The target was a YtzH-like protein from Fictibacillus.

Target sequence: MLKPQTKERLNVLYSLLGQQLQNEDFNEDRLQKITEISQLLKEDVEVGEQTTEVFNDIVSVGQDAMETKQDKKEFLASKSRELNEYYEHLKKLMEE

Starting antibody Fv, numbered sequentially within VH and VL: VH: QVQLQESGPGLVKPSQTLSLTCSFSGFPLNDILLSVGWIRQPSGKGLEWLAYIDKDDTKSYNPSLKSRLTISKDTSKNQVSLKITSVTAADTAVYFCARNLALRLDYWGQGTLVTVSS VL: DIQMTQSTSSLSASVGDRVTITCRASQRIVNNLAWYQQKPGKAVKLLIYYASNLESGVPSRFSGSGSGTDYTLTISSLQQEDFATYFCQQDNNGPPTFGQGTKLEIK

The predicted pose of the binder on its target:
Amino acid sequence: MLKPQTKERLNVLYSLLGQQLQNEDFNEDRLQKITEISQLLKEDVEVGEQTTEVFNDIVSVGQDAMETKQDKKEFLASKSRELNEYYEHLKKLMEE
Amino acid sequence: QVQLQESGPGLVKPSQTLSLTCSFSGFPLNDILLSVGWIRQPSGKGLEWLAYIDKDDTKSYNPSLKSRLTISKDTSKNQVSLKITSVTAADTAVYFCARNLALRLDYWGQGTLVTVSS
Amino acid sequence: DIQMTQSTSSLSASVGDRVTITCRASQRIVNNLAWYQQKPGKAVKLLIYYASNLESGVPSRFSGSGSGTDYTLTISSLQQEDFATYFCQQDNNGPPTFGQGTKLEIK
């Protein structure tokens, strides 16, 4: 059972990832929040090592999208499969 | 003691712009998990979410109303404002300001009635 | 968009009764389900969040349960002050949406 603060962070991250998958766009404010919340969660020792890697991966996608020289919308579209896998992982974690 | 209070015009004529202000106290809008938003309730009807705004000026709007809505904030005054353009009688409702903490509305104002009438 | 349906618009019960109010989502939601109490002349009050978490200061006779599409609010022993309208709300993905409300009347 996750502590309330961890649940709160997961719920907001899950919502933001859902918005990202639905819109398939580059929204700097949304990506910044996704990255910030994922950083907080990866430092949360109550999540398992396997889940910590999901947060690491989300942070990496967010950072790469901000730094890429490619079209940022196209970059994020190329990551849709991975983002959906993270989204489903979080969904499963929150259902527990 | 978290408090939110709405203020609005009471009466607005059709086709005009409705402007609402929410003044809040007892918390700063500075947490990644917080936003402030607007919900409305037409007489004898259900609740309809309108918009949220957070500390980073990230805004979200009800998609069915998005073209008519503008949410903004003044952090120095602890205020959040909503504008609704081109109002009709369908916009007559009690308008609530509420705090969203991690996807739940944990504090609400008492609401302000806005009537759209010639 | 996810539609929330409260099939009962009005419910009558006596003080001391166990009351259950139901809410159905048009598609599965995770756990971002809240219950609110609205009384005439008073601010709307959050009762339950994340389907089953009791908000601080809310009496323990209130409880929430459910998953997927079906959710319930239970009042284990109805009190006089529980006369109100109760709304469910989801904030899972897409716009937040509310049920139509269930008015609880005390006999």
């Amino acid at each position: 059972m996750l502590k309330p603060q961890t649940k709160e962070r997961l719920n907001v991250l899950y919502s933001l990832l859902g918005q990202q998958l639905q819109n398939e766009d580059f929204n700097e404010d949304r990506l910044q929040k996704i990255t910030e919340i994922s950083q907080l969660l990866k430092e949360d020792v109550e999540v398992g090592e396997q889940t910590t890697e999901v947060f690491n991966d989300i942070v990496s996608v967010g950072q790469d999208a901000m730094e890429t020289k490619q079209d940022k919308k196209e970059f994020l579209a190329s990551k849709s499969r991975e983002l959906n896998e993270y989204y489903e992982h979080l969904k499963k974690l929150m259902e527990e | 003691q978290v408090q939110l209070q709405e203020s609005g015009p009471g009466l607005v004529k059709p086709s005009q712009t409705l402007s609402l202000t929410c003044s809040f106290s007892g918390f700063p809008l500075n947490d990644i998990l917080l936003s402030v938003g607007w919900i409305r309730q037409p007489s004898g009807k259900g609740l309809e979410w309108l918009a949220y705004i957070d500390k980073d000026d990230t805004k979200s709007y009800n998609p069915s109303l998005k073209s008519r809505l503008t949410i903004s904030k003044d952090t120095s005054k602890n205020q959040v404002s909503l504008k609704i353009t081109s109002v009709t009688a369908a916009d007559t409702a009690v308008y609530f300001c509420a705090r969203n903490l991690a996807l739940r509305l944990d504090y609400w104002g008492q609401g302000t009635l806005v009537t759209v009438s010639s | 968009d996810i539609q929330m349906t409260q099939s009962t618009s009005s419910l009558s019960a006596s003080v001391g009764d166990r009351v259950t109010i139901t809410c159905r989502a048009s598609q599965r939601i995770v756990n971002n389900l809240a219950w609110y109490q609205q009384k005439p002349g008073k601010a709307v009050k959050l009762l339950i969040y994340y389907a089953s978490n009791l908000e601080s200061g809310v009496p323990s006779r209130f409880s929430g349960s459910g998953s997927g599409t079906d959710y319930t609010l239970t009042i284990s022993s109805l009190q006089q002050e529980d006369f109100a309208t109760y709304f469910c709300q989801q904030d899972n993905n897409g716009p937040p949406t509310f049920g139509q409300g269930t008015k609880l009347e005390i006999k």

The structures and outcomes below are all computed predictions, untested by experiment.

## Mutant 1: VH 35 and 56

VH S35->E / VH D56->N scored above the starting design and became the current lead. In CDR-H1, S35 had made no lasting contact, whereas E35 formed a salt bridge with target K33. In CDR-H2, neutral N56 replaced an acid lying close to target E36. Adding an attraction and removing a repulsion could both have helped, but their contributions were not separated.

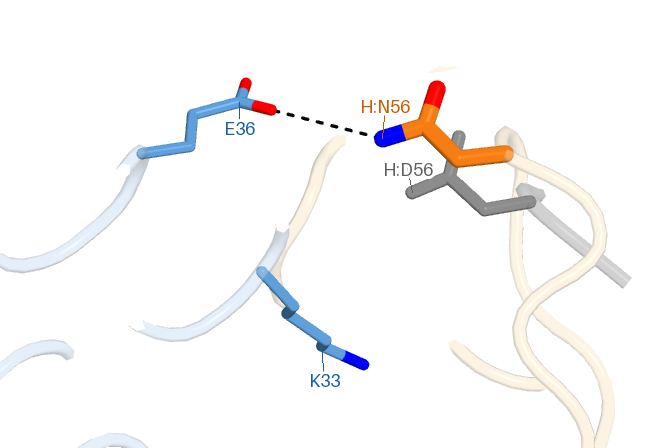
VH D56->N beside target K33 and E36, with the old side chain gray, the new one orange and target residues blue. These views use one predicted model apiece and draw its polar contacts as dashes; the text counts only contacts that most of the models share.

## Mutant 2: VH 104

VH R104->K scored about level with the current lead and was not kept. Lysine preserved the salt bridge from CDR-H3 to target E8, suggesting that positive charge mattered more here than the shape of arginine.

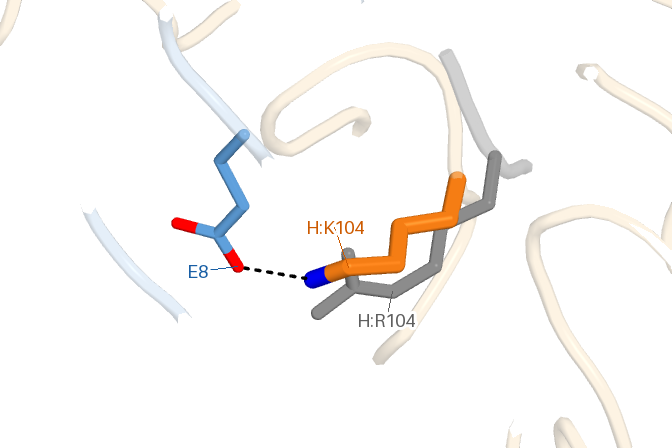
VH R104->K beside target E8.

## Mutant 3: VH 55 and 104, VL 50

VH K55->E / VH R104->K / VL Y50->H was predicted to bind far worse and was discarded. No reliable complex emerged. In the current lead, K55 in CDR-H2 paired with target E36, and Y50 in CDR-L2 rested against target E8 and N11. Since R104->K was tolerated alone, the likelier causes were an acid facing E36, the smaller histidine ring, or both.

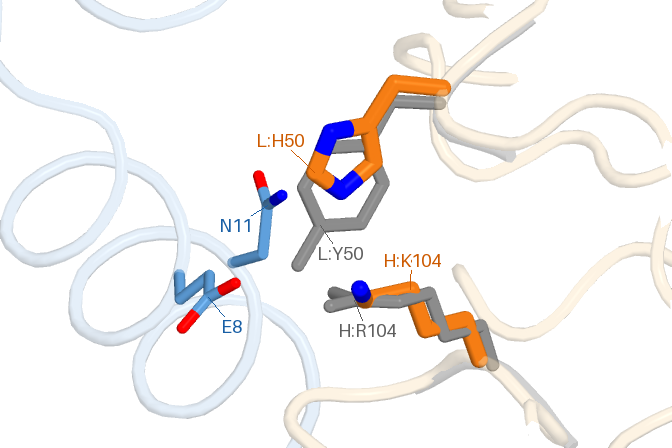
VL Y50->H / VH R104->K with target E8 and N11.

## Mutant 4: VH 33, VL 93

VH L33->R / VL N93->Y scored far below the current lead, which stayed in place. L33 in CDR-H1 had nestled among target E8, R9, V12 and I37, while N93 in CDR-L3 touched target G18 and hydrogen-bonded to Y87. The mutant could not be placed with confidence, but a long, positive arginine plausibly fitted poorly into a partly hydrophobic patch beside R9. The bulky tyrosine may also have contributed.

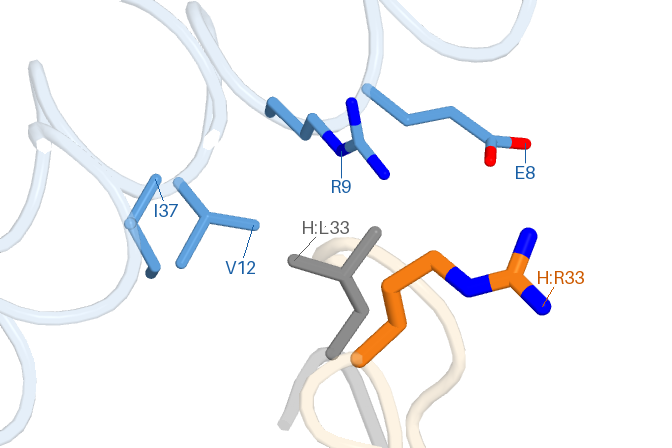
VH L33->R, laid onto the earlier design's pose, with target E8, R9, V12 and I37.

## Mutant 5: VH 32, VL 50 and 94

VH I32->M / VL Y50->D / VL G94->S was a far poorer predicted binder and was dropped. In CDR-H1, methionine kept contact with target E36 and I37 but traded K33 for L40. VL D50 only grazed target N11, losing the ring's packing and bringing an acid to a position that had faced target E8. S94 in CDR-L3 made no lasting contact, and the salt bridge from VH K55 to target E36 disappeared. Several losses may have added up.

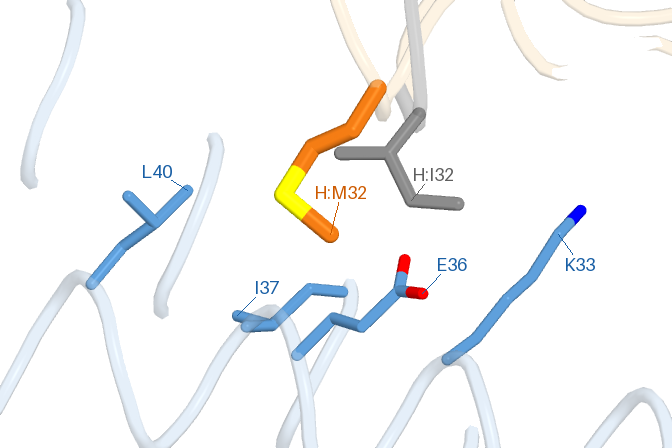
VH I32->M with target K33, E36, I37 and L40.

## Mutant 6: VH 56 and 102

With VH N56->D / VH A102->S, the design was expected to be a much weaker binder, so neither mutation was kept. Serine in CDR-H3 retained alanine's packing against target E8 and added a hydrogen bond, but D56 restored the negative charge near target E36. That repulsion, or the cost of stripping water from the new hydroxyl, may have outweighed the added bond.

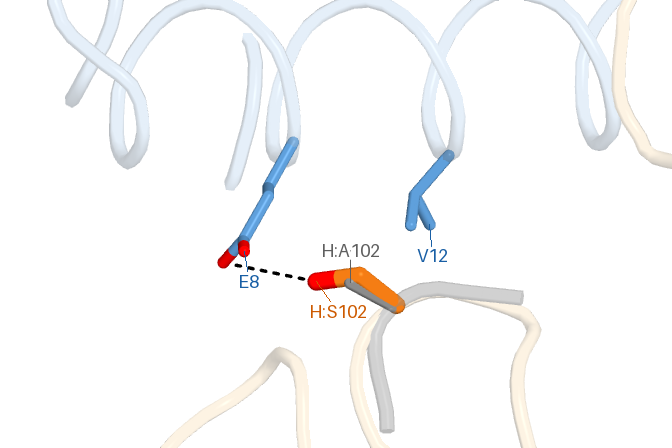
VH A102->S with target E8 and V12.

## Mutant 7: VL 94

VL G94->S was predicted to bind about as well as the current lead and was not adopted. Glycine had only brushed target Q19 and Q22, whereas serine packed against Q19. However, neighboring VL N92 and N93 lost their hydrogen bonds to target S15 and Y87, so gains and losses may have cancelled.

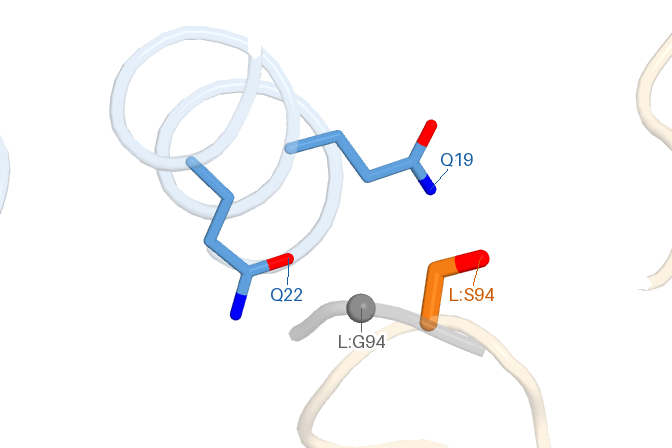
VL G94->S beside target Q19 and Q22.

## Mutant 8: VH 54, VL 28 and 93

VH D54->T / VL R28->Y / VL N93->Y scored below the current lead and was set aside. Two salt bridges vanished, from D54 in CDR-H2 to target K33 and from R28 in CDR-L1 to target E95. The antibody shifted, with the Y28 backbone hydrogen-bonding to target Q22 and Y93 lying against target Q22 and N23. These neutral contacts apparently did not make up for what was lost.

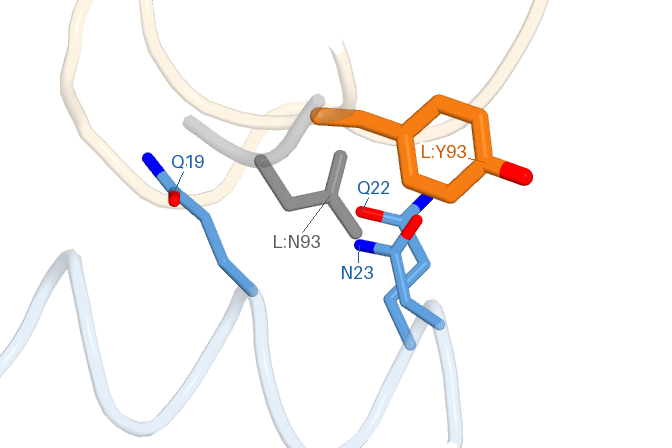
VL N93->Y with target Q19, Q22 and N23, the old binder laid onto the new pose.

## Mutant 9: VL 28, 50 and 94

VL R28->A / VL Y50->F / VL G94->A gave a poorer predicted binder, leaving the current lead unchanged. A28 escaped the like charge of target K91 and made a backbone hydrogen bond to Q22, but gave up the E95 salt bridge. F50, lacking the hydroxyl, touched target N11 but no longer E8, and A94 found no steady partner. No single mutation could be blamed.

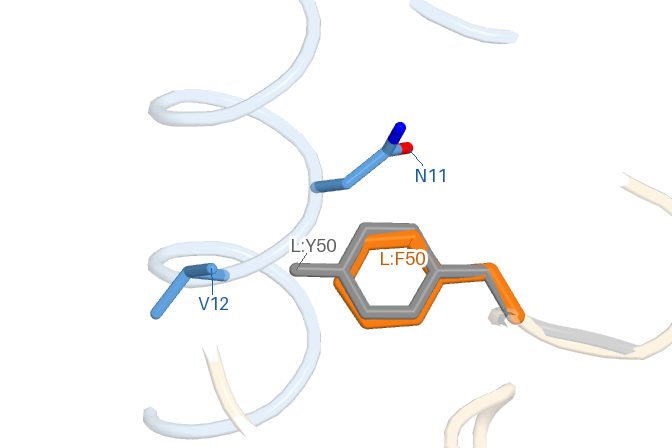
VL Y50->F with target N11 and V12, the old binder laid onto the new pose.

## Mutant 10: VL 31 and 32

VL N31->L / VL N32->S scored on a par with the current lead and was not carried forward. In CDR-L1, leucine turned a glancing contact with target N11 into packing against N11 and S15, while serine gave up N11 and only skimmed S15. The pose changed, and VL V30 left target K91 and M94 for G18. Contacts seemed to be redistributed without net benefit.

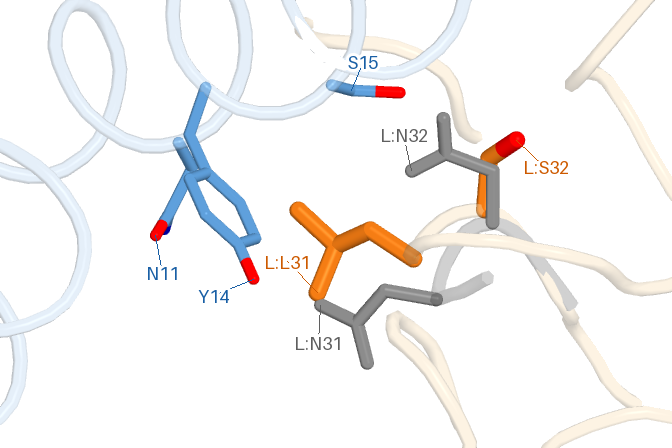
VL N31->L / VL N32->S with target N11, Y14 and S15, the old binder laid onto the new pose.

## Mutant 11: VH 32, VL 32

VH I32->V / VL N32->F was predicted to bind worse and was rejected. The shorter valine still met target E36 and I37 but no longer reached K33. Phenylalanine lay against target S15 and Q19 instead of N11, and VL V30 and Y50 both lost some packing. Too little bulk in CDR-H1 or too much in CDR-L1 could have been responsible.

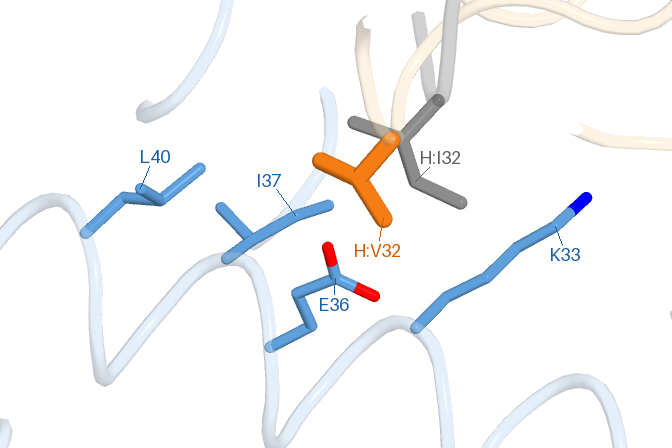
VH I32->V with target K33, E36, I37 and L40.

## Mutant 12: VH 60, VL 30 and 53

VH S60->K / VL V30->I / VL N53->S was a better predicted binder and became the current lead. In CDR-H2, where serine had no steady partner, K60 formed a salt bridge with target D29, although it also approached the positive K33. The antibody shifted, and I30 packed against target Y14 and G18, where valine had met Y14, K91 and M94. Position 53 in CDR-L2 made no lasting contact before or after. The charge pair and repacking were plausible contributors, though neither was isolated.

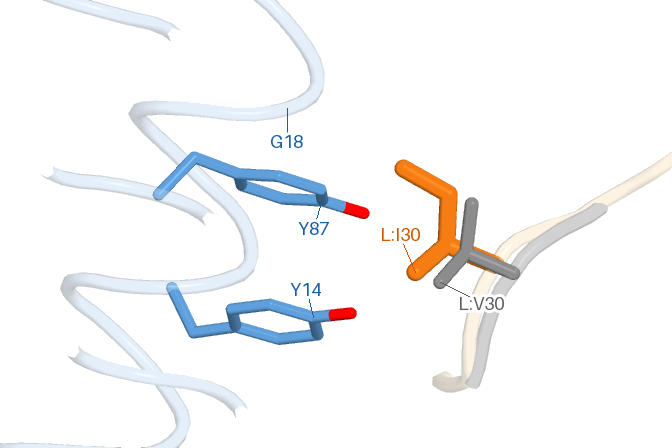
VL V30->I with target Y14, G18 and Y87, the old binder laid onto the new pose.

## Mutant 13: VH 32 and 102, VL 93

VH I32->L / VH A102->R / VL N93->D scored far below the current lead and was discarded. Previously, I32 had packed against target K33, E36 and I37, A102 had touched target E8, and N93 had hydrogen-bonded to target Q22 and N23. Without a trustworthy structure, the cause remained open. Leucine's different branching, crowding by arginine, or aspartate's lack of a side-chain hydrogen-bond donor might each have mattered.

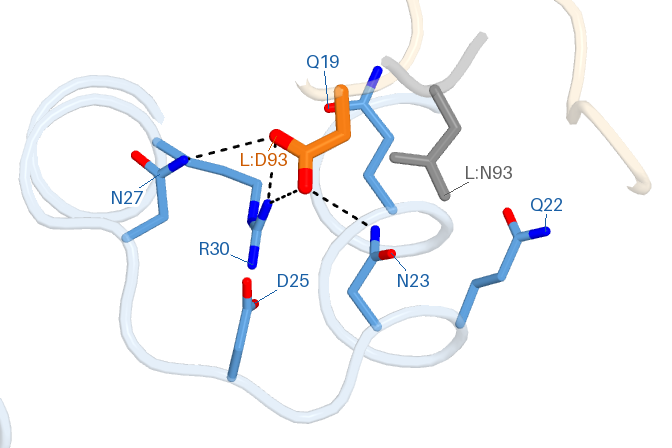
VL N93->D with nearby target residues, including Q19, Q22, N23 and D25.

## Mutant 14: VH 60 and 104, VL 92

VH K60->G / VH R104->W / VL N92->P was expected to be a far weaker binder and was not kept. Its placement on the target was uncertain. The VH mutations removed the charges that had paired with target D29 and E8. In CDR-L3, proline may have distorted the backbone that had hydrogen-bonded to target Q19.

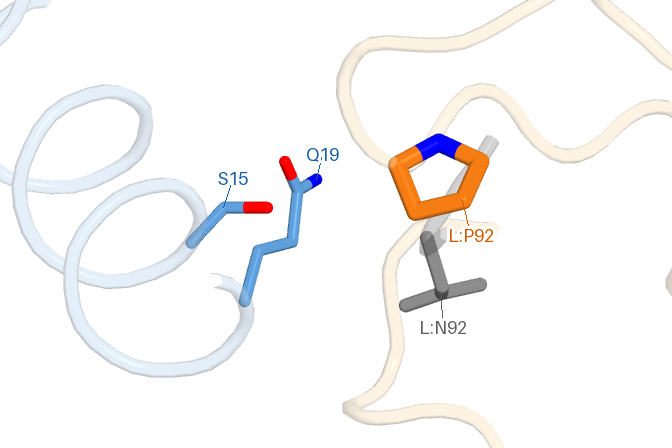
VL N92->P beside target S15 and Q19.

## Mutant 15: VH 58

VH T58->K was predicted to bind worse, so threonine stayed. T58 in CDR-H2 had sat against target D29, which lysine scarcely touched despite its complementary charge. VL N93 also lost its hydrogen bond to target Q22. A compact side chain apparently suited this spot better than a long, flexible one.

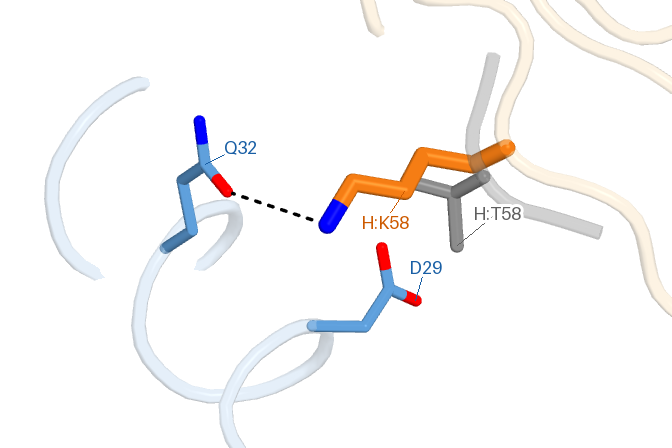
VH T58->K beside target D29 and Q32.

## Mutant 16: VL 32

VL N32->A scored above the current lead and replaced it. Alanine gave up a hydrogen bond to target S15 and made no steady contact itself. However, neighboring VL N31 gained a hydrogen bond to the backbone of target N11 and packing against Y14. VH L101 also reached target E8, while VH E35 lost its salt bridge to target K33. The smaller side chain may have let its neighbors settle closer.

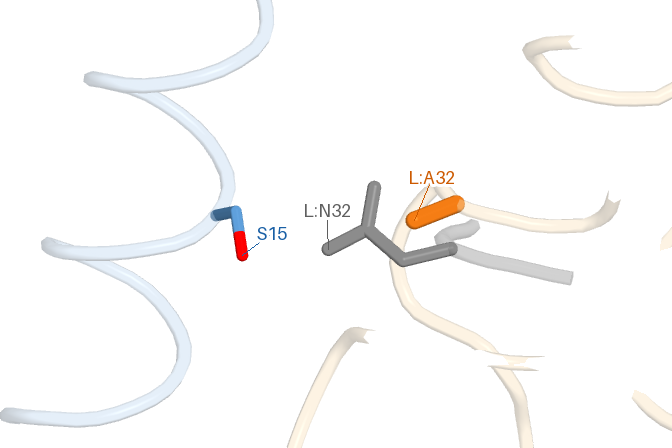
VL N32->A beside target S15.

## The resulting design

Mutant 16 was the best overall and was predicted to bind far better than the starting design. It carried VH S35->E / VH D56->N / VH S60->K / VL V30->I / VL N32->A / VL N53->S, and its complex was modelled with confidence.

Final sequences: VH: QVQLQESGPGLVKPSQTLSLTCSFSGFPLNDILLEVGWIRQPSGKGLEWLAYIDKNDTKKYNPSLKSRLTISKDTSKNQVSLKITSVTAADTAVYFCARNLALRLDYWGQGTLVTVSS VL: DIQMTQSTSSLSASVGDRVTITCRASQRIINALAWYQQKPGKAVKLLIYYASSLESGVPSRFSGSGSGTDYTLTISSLQQEDFATYFCQQDNNGPPTFGQGTKLEIK

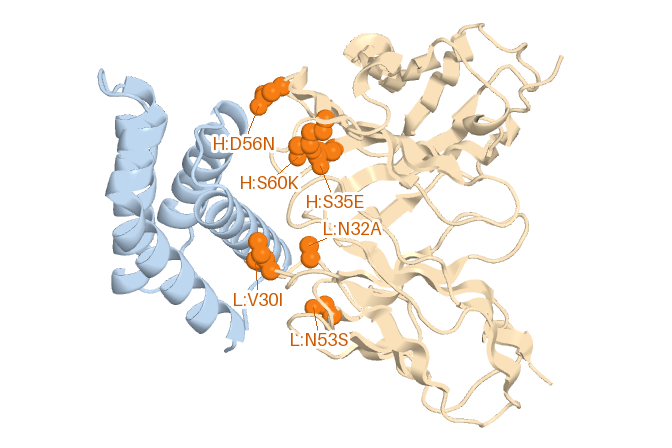
The whole final complex, with the target pale blue, the binder pale orange and side chains that differ from the start as orange spheres.

## What the predictions favored

On this helical surface, the predictions favored keeping aliphatic VH I32 and L33 against the target patch around V12 and I37. Complementary charges surrounded them: VH D54 faced target K33, VH K55 faced target E36, and arginine or lysine at VH 104 faced target E8. Compact, polar VH T58 suited target D29. The salt bridges of VH E35 and K60 did not persist, so their value was less certain.

In VL, the favored design placed hydrophobic I30 against target Y14, G18 and Y87, and aromatic Y50 against target K7 and N11. The asparagines at VL 31, 92 and 93 supplied hydrogen bonds from target N11 to N23, and a small alanine was preferred at VL 32.

The predictions argued directly against lysine at VH 58. Less firmly, because the mutations came in groups, they argued against acids near target E36, arginine at VH 33 or 102, proline at VL 92, and replacing VH I32 or VL Y50.